User: The target is poly(A) polymerase from Lachnospiraceae, possibly just one domain of it: MRKLKKDTDLAKFLIAVKACKNDVFFDSNEGDILNLASTLSQYVFCSIAGKESILENGSVRCVNEEDYSLLADFLCED

The starting design is an 89-residue minibinder: SPYEALMSPVLRRKYRLVAKLLRAGAEAAGVSADELVSELARKIISNKLVRKFVDAALEQAEEAKRRGEVPEAAFARRIKATMDKINGQ

Here is the predicted structure of the unmutated complex.
């Protein structure tokens, strides 16, 4: 599973997500899903920035496997 | 929205208040208000991250009122600032 690194700059991460070829999802550890290409989901994602446990326990999922290379600096394997 | 019928009265009121904020924010950010509000309606029922966002937005709206500001304008400024960062501006 690929997780967002602690203390990642979320705005820079979402800029990188915009450069991806296909959708990028954030999956919470409770089964909630945010499509990070959606404007509402970007607002929601940024609004939870101060809730570190939510971000630390969730994962990032690319529909296009090649897109992981664009996000590599923000992600770590777990 | 057809999803409003599935909401409790408390949840429906929260949805309507945040939808009003999102419409103002959508105008400021140049995105479709109808798409944002439709997505909110679909997700507010069962998505816990969306519910946390809704509660935070309403708390921020109450804070704006206490400062003597219009909640819609304060929300729109915050959203535009966020979207400008995300768009690299």
């Amino acid at each position: 599973m690929r997780k967002l690194k602690k203390d990642t700059d979320l705005a820079k991460f979402l800029i990188a997500v915009k450069a991806c070829k296909n959708d990028v999802f954030f999956d919470s550890n409770e089964g909630d899903i945010l499509n990070l290409a959606s404007t509402l989901s970007q607002y929601v994602f940024c609004s939870i920035a101060g809730k570190e446990s939510i971000l630390e326990n969730g994962s990032v999922r690319c529909v296009n496997e090649e897109d992981y290379s664009l996000l590599a600096d923000f992600l770590c394997e777990d | 929205s057809p999803y409003e019928a599935l909401m409790s009265p408390v949840l429906r009121r929260k949805y309507r208040l945040v939808a009003k904020l999102l419409r103002a924010g959508a105008e400021a950010a140049g995105v479709s208000a109808d798409e944002l509000v439709s997505e909110l309606a679909r997700k507010i029922i069962s998505n816990k991250l969306v519910r946390k966002f809704v509660d935070a937005a309403l708390e921020q709206a109450e804070e704006a009122k206490r400062r003597g500001e219009v909640p819609e304008a304060a929300f729109a400024r915050r959203i535009k600032a966020t979207m400008d960062k995300i768009n690299g501006q």

Where do they meet?

Model: All the structures and binding outcomes here come from computation, and none from measurement. The site centres on a target helix carrying T39, L40, Y43 and V44, which is covered by binder L22, L36, F53, I79 and M83. To one side, binder N47, K48 and L49 meet the target strands bearing F26 and D32 to L34. Binder I86, in helix 5, reaches target L14 and K18.

User: What does E39H do?

Model: Binder E39, in helix 3, hydrogen-bonds to target S38 and rests against target L40. The variant ranks about the same as the parent, meaning the best design so far, which is replaced only when a variant ranks better. Histidine keeps the packing without the hydrogen bond, so that bond seems dispensable.

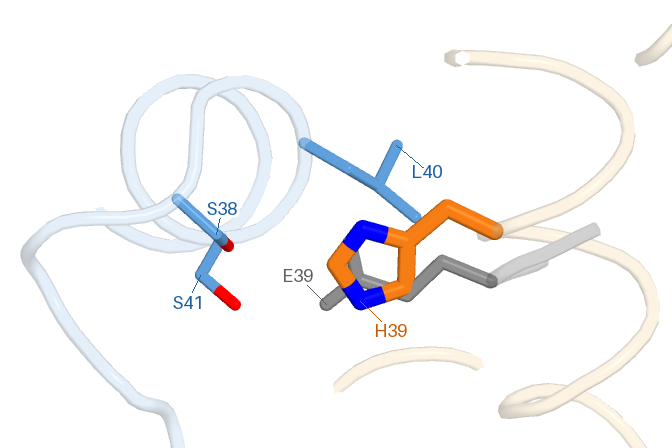
E39H beside target S38, L40 and S41, with the old side chain gray, the new one orange and target residues blue. Here and below, any dashes link polar atoms that lie close in one sampled model; the description keeps to bonds found in a majority of the models.

User: And L49Q/N87D?

Model: Binder L49, in helix 4, nestles among target F26, S28, D32 and L34, while N87 in helix 5 grazes target K18. This pair ranks far worse. Q49 trades that packing for a hydrogen bond to target E30, D87 forms a salt bridge with K18, and binder K52 leaves target I54. Losing leucine's hydrophobic fit is the likely cost, though the mutations come together.

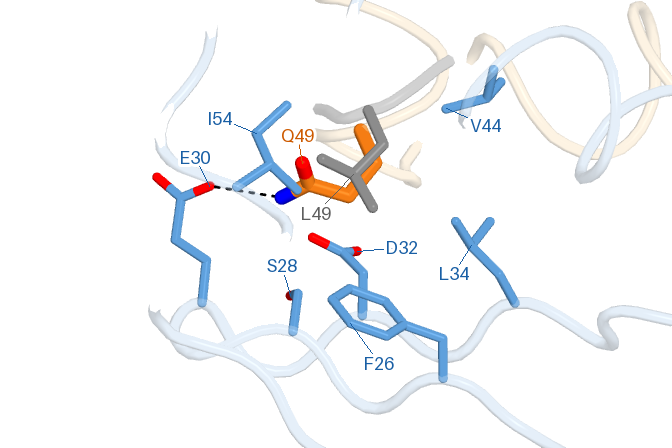
L49Q among target F26, S28, E30, D32 and L34.

User: How does K52L fare?

Model: Binder K52, in helix 4, lies against target I54. The variant ranks better and becomes the parent. L52 only brushes target I48 and I54, so the contacts explain little, but an uncharged side chain may suit these nonpolar neighbours.

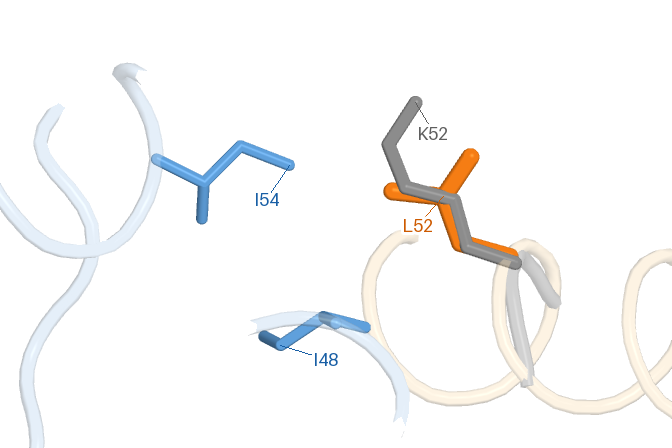
K52L with target I48 and I54.

User: What about N87D/G88V?

Model: In this parent, binder N87 hydrogen-bonds to target K18, and G88, in the terminal loop, skims target I15. The ranking hardly moves. D87 meets K18 only lightly and V88 finds no lasting partner, suggesting that this tip contributes little.

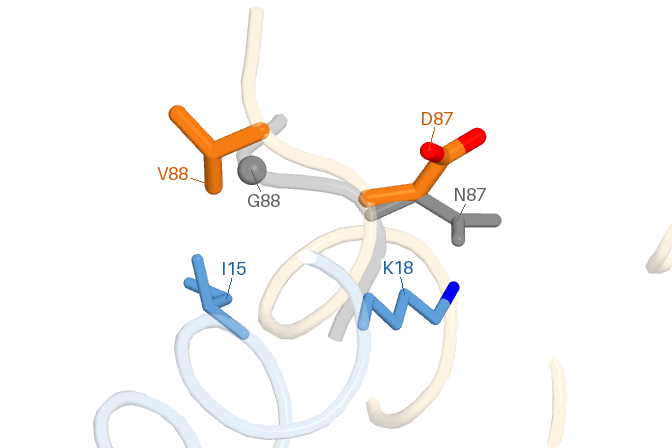
N87D/G88V near target I15 and K18.

User: And S46K/N87Q?

Model: Binder loop residue S46 grazes target D32, and N87 has its bond to target K18. The variant ranks level with the parent. K46 forms no salt bridge with D32, Q87 just reaches K18, and binder L49 picks up target S28. Position 46 is probably too peripheral for its charge to matter.

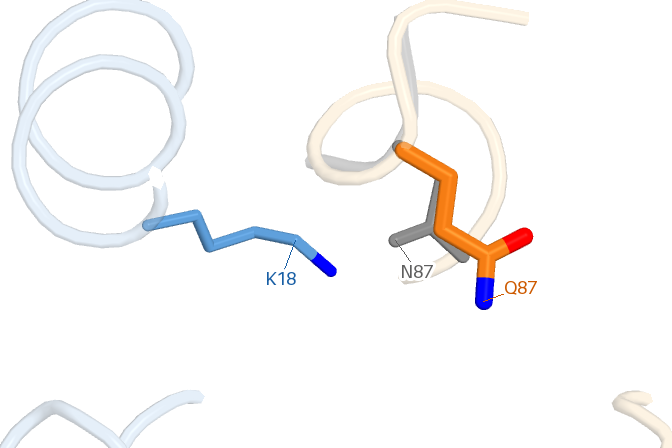
N87Q beside target K18.

User: What happens with E39S/F53Y?

Model: Here binder E39 hydrogen-bonds to target S38 and S41, while F53 in helix 4 presses on target Y43 and V44. The result ranks worse. S39 still touches target L40 but loses the bonds, Y53 adds target S47, and binder L22 comes off target L40. Since E39H is tolerated, tyrosine's hydroxyl may be the burden in this nonpolar patch, but serine could share the blame.

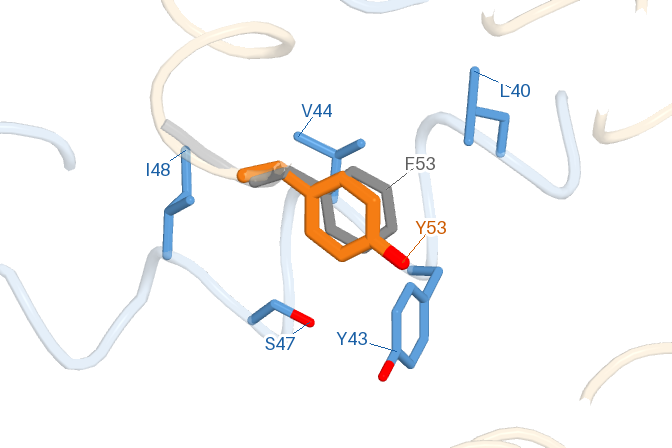
F53Y facing target Y43, V44 and S47.

User: What does V50D do?

Model: Binder V50, in helix 4, makes only glancing contact with target V44. Aspartate ranks worse. It sits at the edge of target L34, L40 and V44, and binder N47 loses its hydrogen bond to the target I33 backbone. A charge among hydrophobic groups probably costs more than is repaid by new bonds from binder K43 to target S41 and from the binder L49 backbone to target D32.

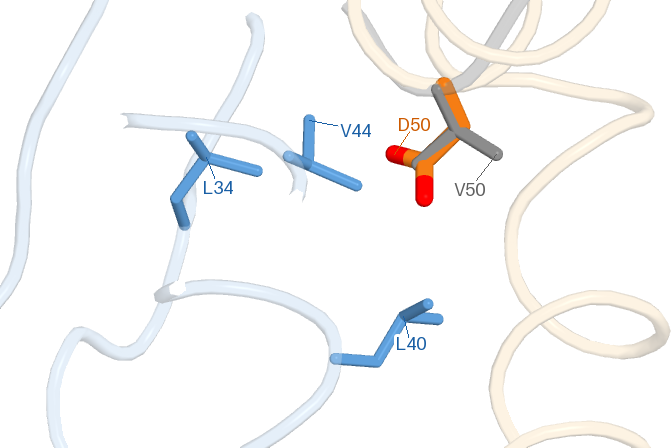
V50D near target L34, L40 and V44.

User: How about F75L?

Model: Binder F75, in helix 5, leans on target Y43. There is no real change in rank. Leucine scarcely reaches Y43, binder L22 loses target L40, and binder K43 bonds to target S41. An aromatic ring at 75 appears optional.

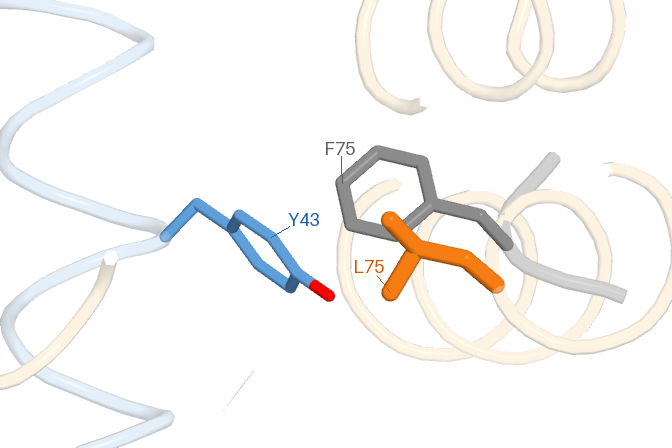
F75L beside target Y43.

User: And S46D/N87Y?

Model: Binder S46 lightly touches target D32, and N87 bonds to target K18. This variant ranks alongside the parent. D46 stays marginal, while Y87 lies against target K18 and Q42 and hydrogen-bonds to Q42, which binder I86 no longer contacts. Extra contacts at this rim seem to bring no net benefit.

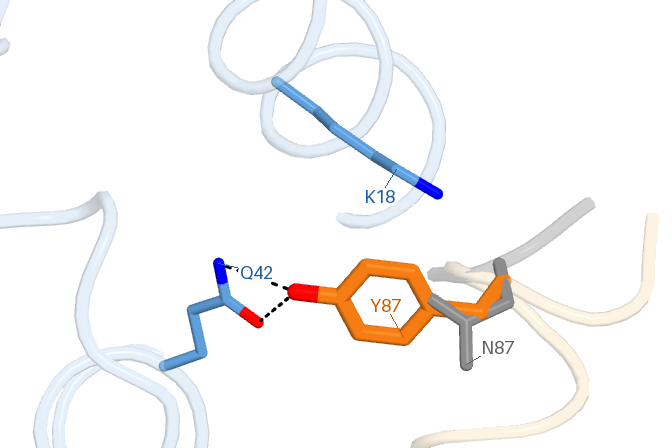
N87Y with target K18 and Q42.

User: What comes of I79V/I86G?

Model: Both are in binder helix 5, with I79 against target Y43 and I86 against target L14, K18 and Q42. The rank is essentially unchanged. V79 holds Y43, while G86 merely skims target I15 and binder N87 loses its bond to K18. Binder L52, F53 and M83 gain packing on target K51, S47 and Q42 respectively, which may compensate.

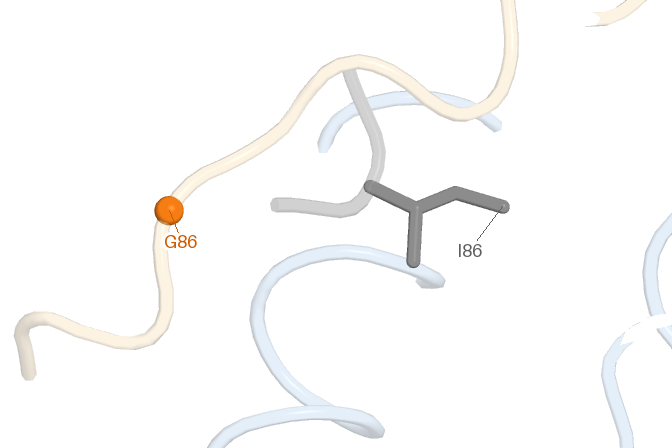
I86G, with the old binder laid onto the new pose.

User: And I86S?

Model: The parent still has I86 against target L14, K18 and Q42. Serine ranks better, so I86S is carried forward with K52L. S86 tucks against target A11 and L14. A small side chain may let the helix settle more comfortably while keeping packing that glycine cannot supply, although the glycine variant also carries I79V.

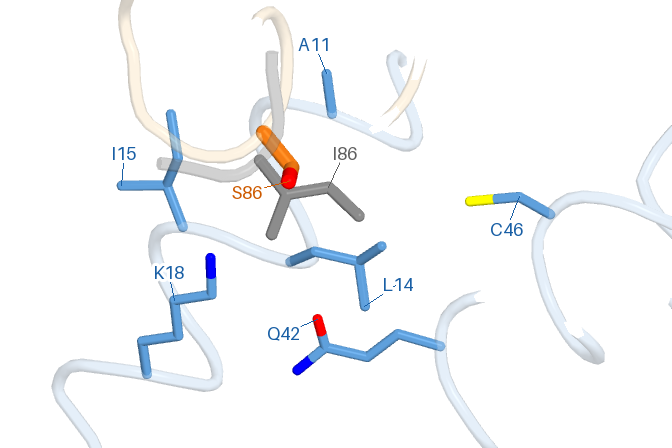
I86S among target A11, L14, K18 and Q42.

User: What does E39D change?

Model: Binder E39 bonds to target S38 and touches target L40. The variant and parent rank about equally. Aspartate preserves both interactions, so the shorter acid apparently reaches well enough.

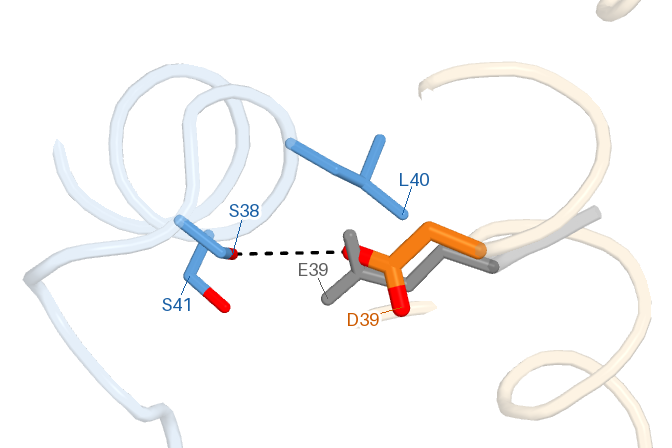
E39D beside target S38, L40 and S41.

User: How does N47E/L49F do?

Model: Binder loop residue N47 touches target D32 and hydrogen-bonds to the target I33 backbone, while L49 fits against target F26, D32, L34 and I48. The variant ranks far worse. The binder shifts: E47 has no stable contact, binder S46 takes over bonding to I33, and F49 spreads onto target I33 and I54. Binder L22 and L36 lose target Y43, and L36 also loses target T39. The bulky ring may pry the binder away, or E47 may be repelled by D32; this pair cannot separate the two.

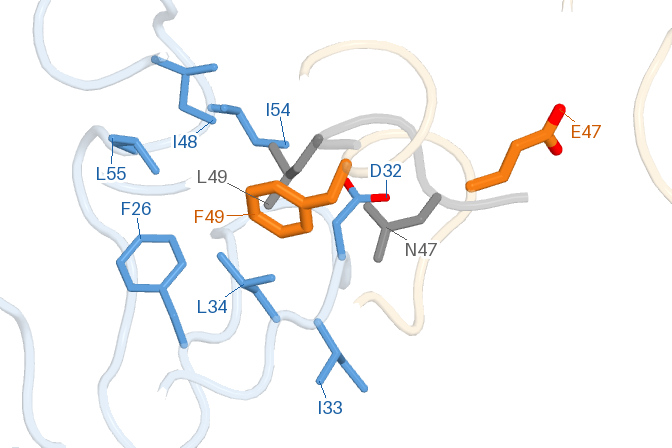
N47E/L49F with target F26, D32, I33, L34 and I48.

User: What about A56I/I79F?

Model: Binder A56, in helix 4, has no consistent target contact, and I79 rests on target Y43. Together the mutations rank better, and both join the parent. I56 reaches target I48 and K51, while F79 stays on Y43. Binder L52 gains target I48, K48 gains target D32, and E39 bonds to target S41, though binder L22 and L36 give up Y43. Larger hydrophobic side chains plausibly fill spare room, but neither can be credited alone.

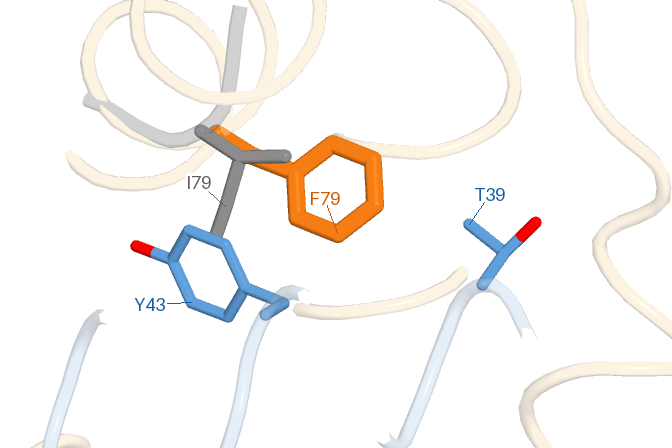
I79F beside target T39 and Y43.

User: And L40R on the binder?

Model: Binder L40, in helix 3, just brushes the target's own L40. With arginine, the design ranks far worse. R40 forms a salt bridge with target D23 and meets target A37 and S38 in a shifted pose. Binder S46 and F53 gain contacts, but E39 loses target S38, L40 and S41. The long, charged side chain probably cannot fit the original arrangement and displaces helix 3.

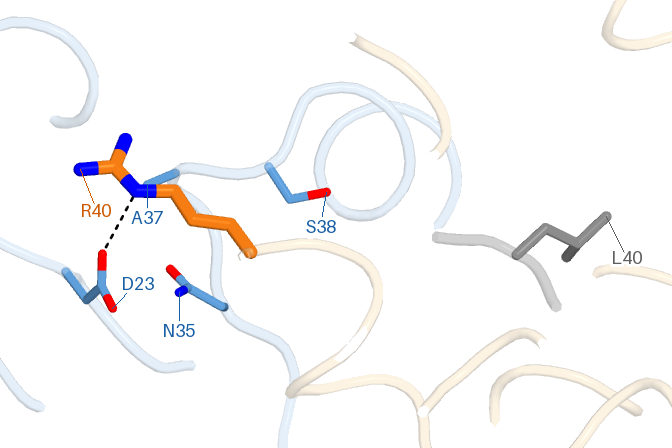
L40R near target D23, A37 and S38, with the old binder laid onto the new pose.

User: What does N87S do?

Model: Binder N87 hydrogen-bonds to target K18. Serine leaves the rank much as it is. It grazes target I15 and K18, and binder M83 slips off target Q42. Once again, the bond from position 87 looks unnecessary.

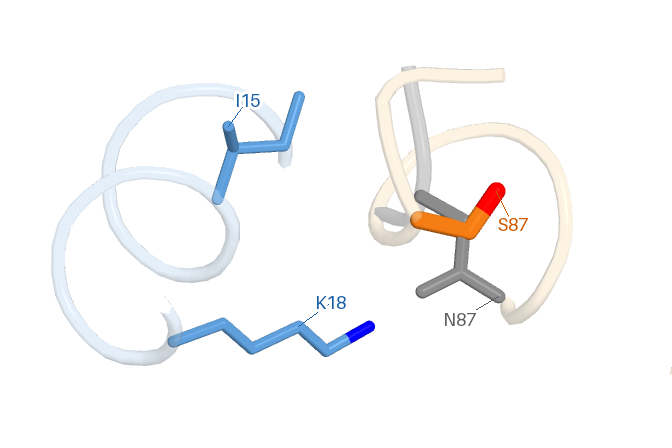
N87S near target I15 and K18.

User: And M83H?

Model: Binder M83, in helix 5, lies across target Q42 and Y43. The variant ranks neither better nor worse. H83 has only a faint contact with target T39, while binder N87 gains packing against target K18. Other binder residues may cover Y43 well enough without methionine.

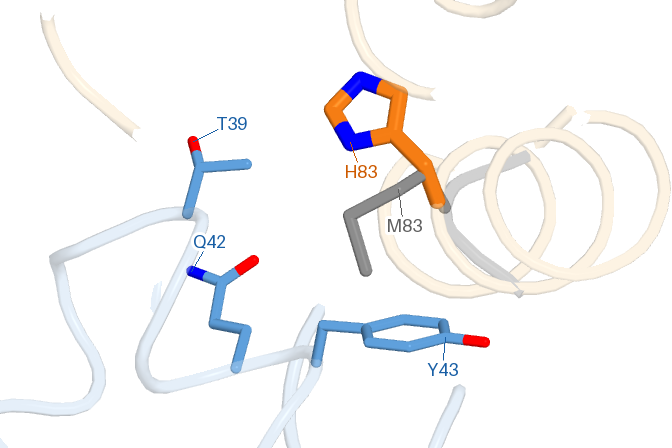
M83H with target T39, Q42 and Y43.

User: Which design is best overall?

Model: K52L/A56I/I79F/I86S ranks far better than the start, and its interface is predicted with confidence: SPYEALMSPVLRRKYRLVAKLLRAGAEAAGVSADELVSELARKIISNKLVRLFVDIALEQAEEAKRRGEVPEAAFARRFKATMDKSNGQ

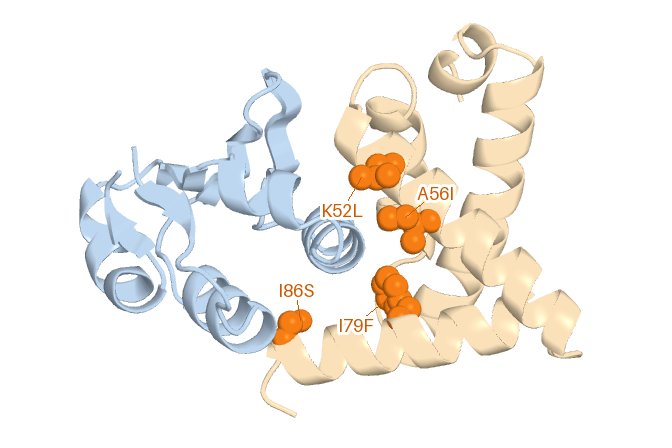
The final complex, with the target pale blue, the binder pale orange and side chains that differ from the start as orange spheres.

User: What does this target want from a binder?

Model: The predictions favor a hydrophobic face spanning the target's central helix and neighbouring strands. That means leucine at binder 49 against target F26 and L34, and phenylalanine at 53 against target Y43 and V44, with N47 bonding to the target I33 backbone, although the evidence for each comes from paired mutations. They also favor leucine at binder 52 near target I48 and K51, the combination of I56 on that patch with F79 on target Y43, and a small serine at 86 beside target L14 and K18.

Binder positions 46, 75, 83, 87 and 88 tolerate the replacements tried, and 39 accepts histidine or aspartate. The things to avoid are arginine at binder 40, aspartate at 50, and probably a polar or bulkier residue at 49. Even where a nonpolar binder residue hardly meets the target, the predictions favor keeping it uncharged if it borders the hydrophobic centre, and a new salt bridge is no assurance of a better rank.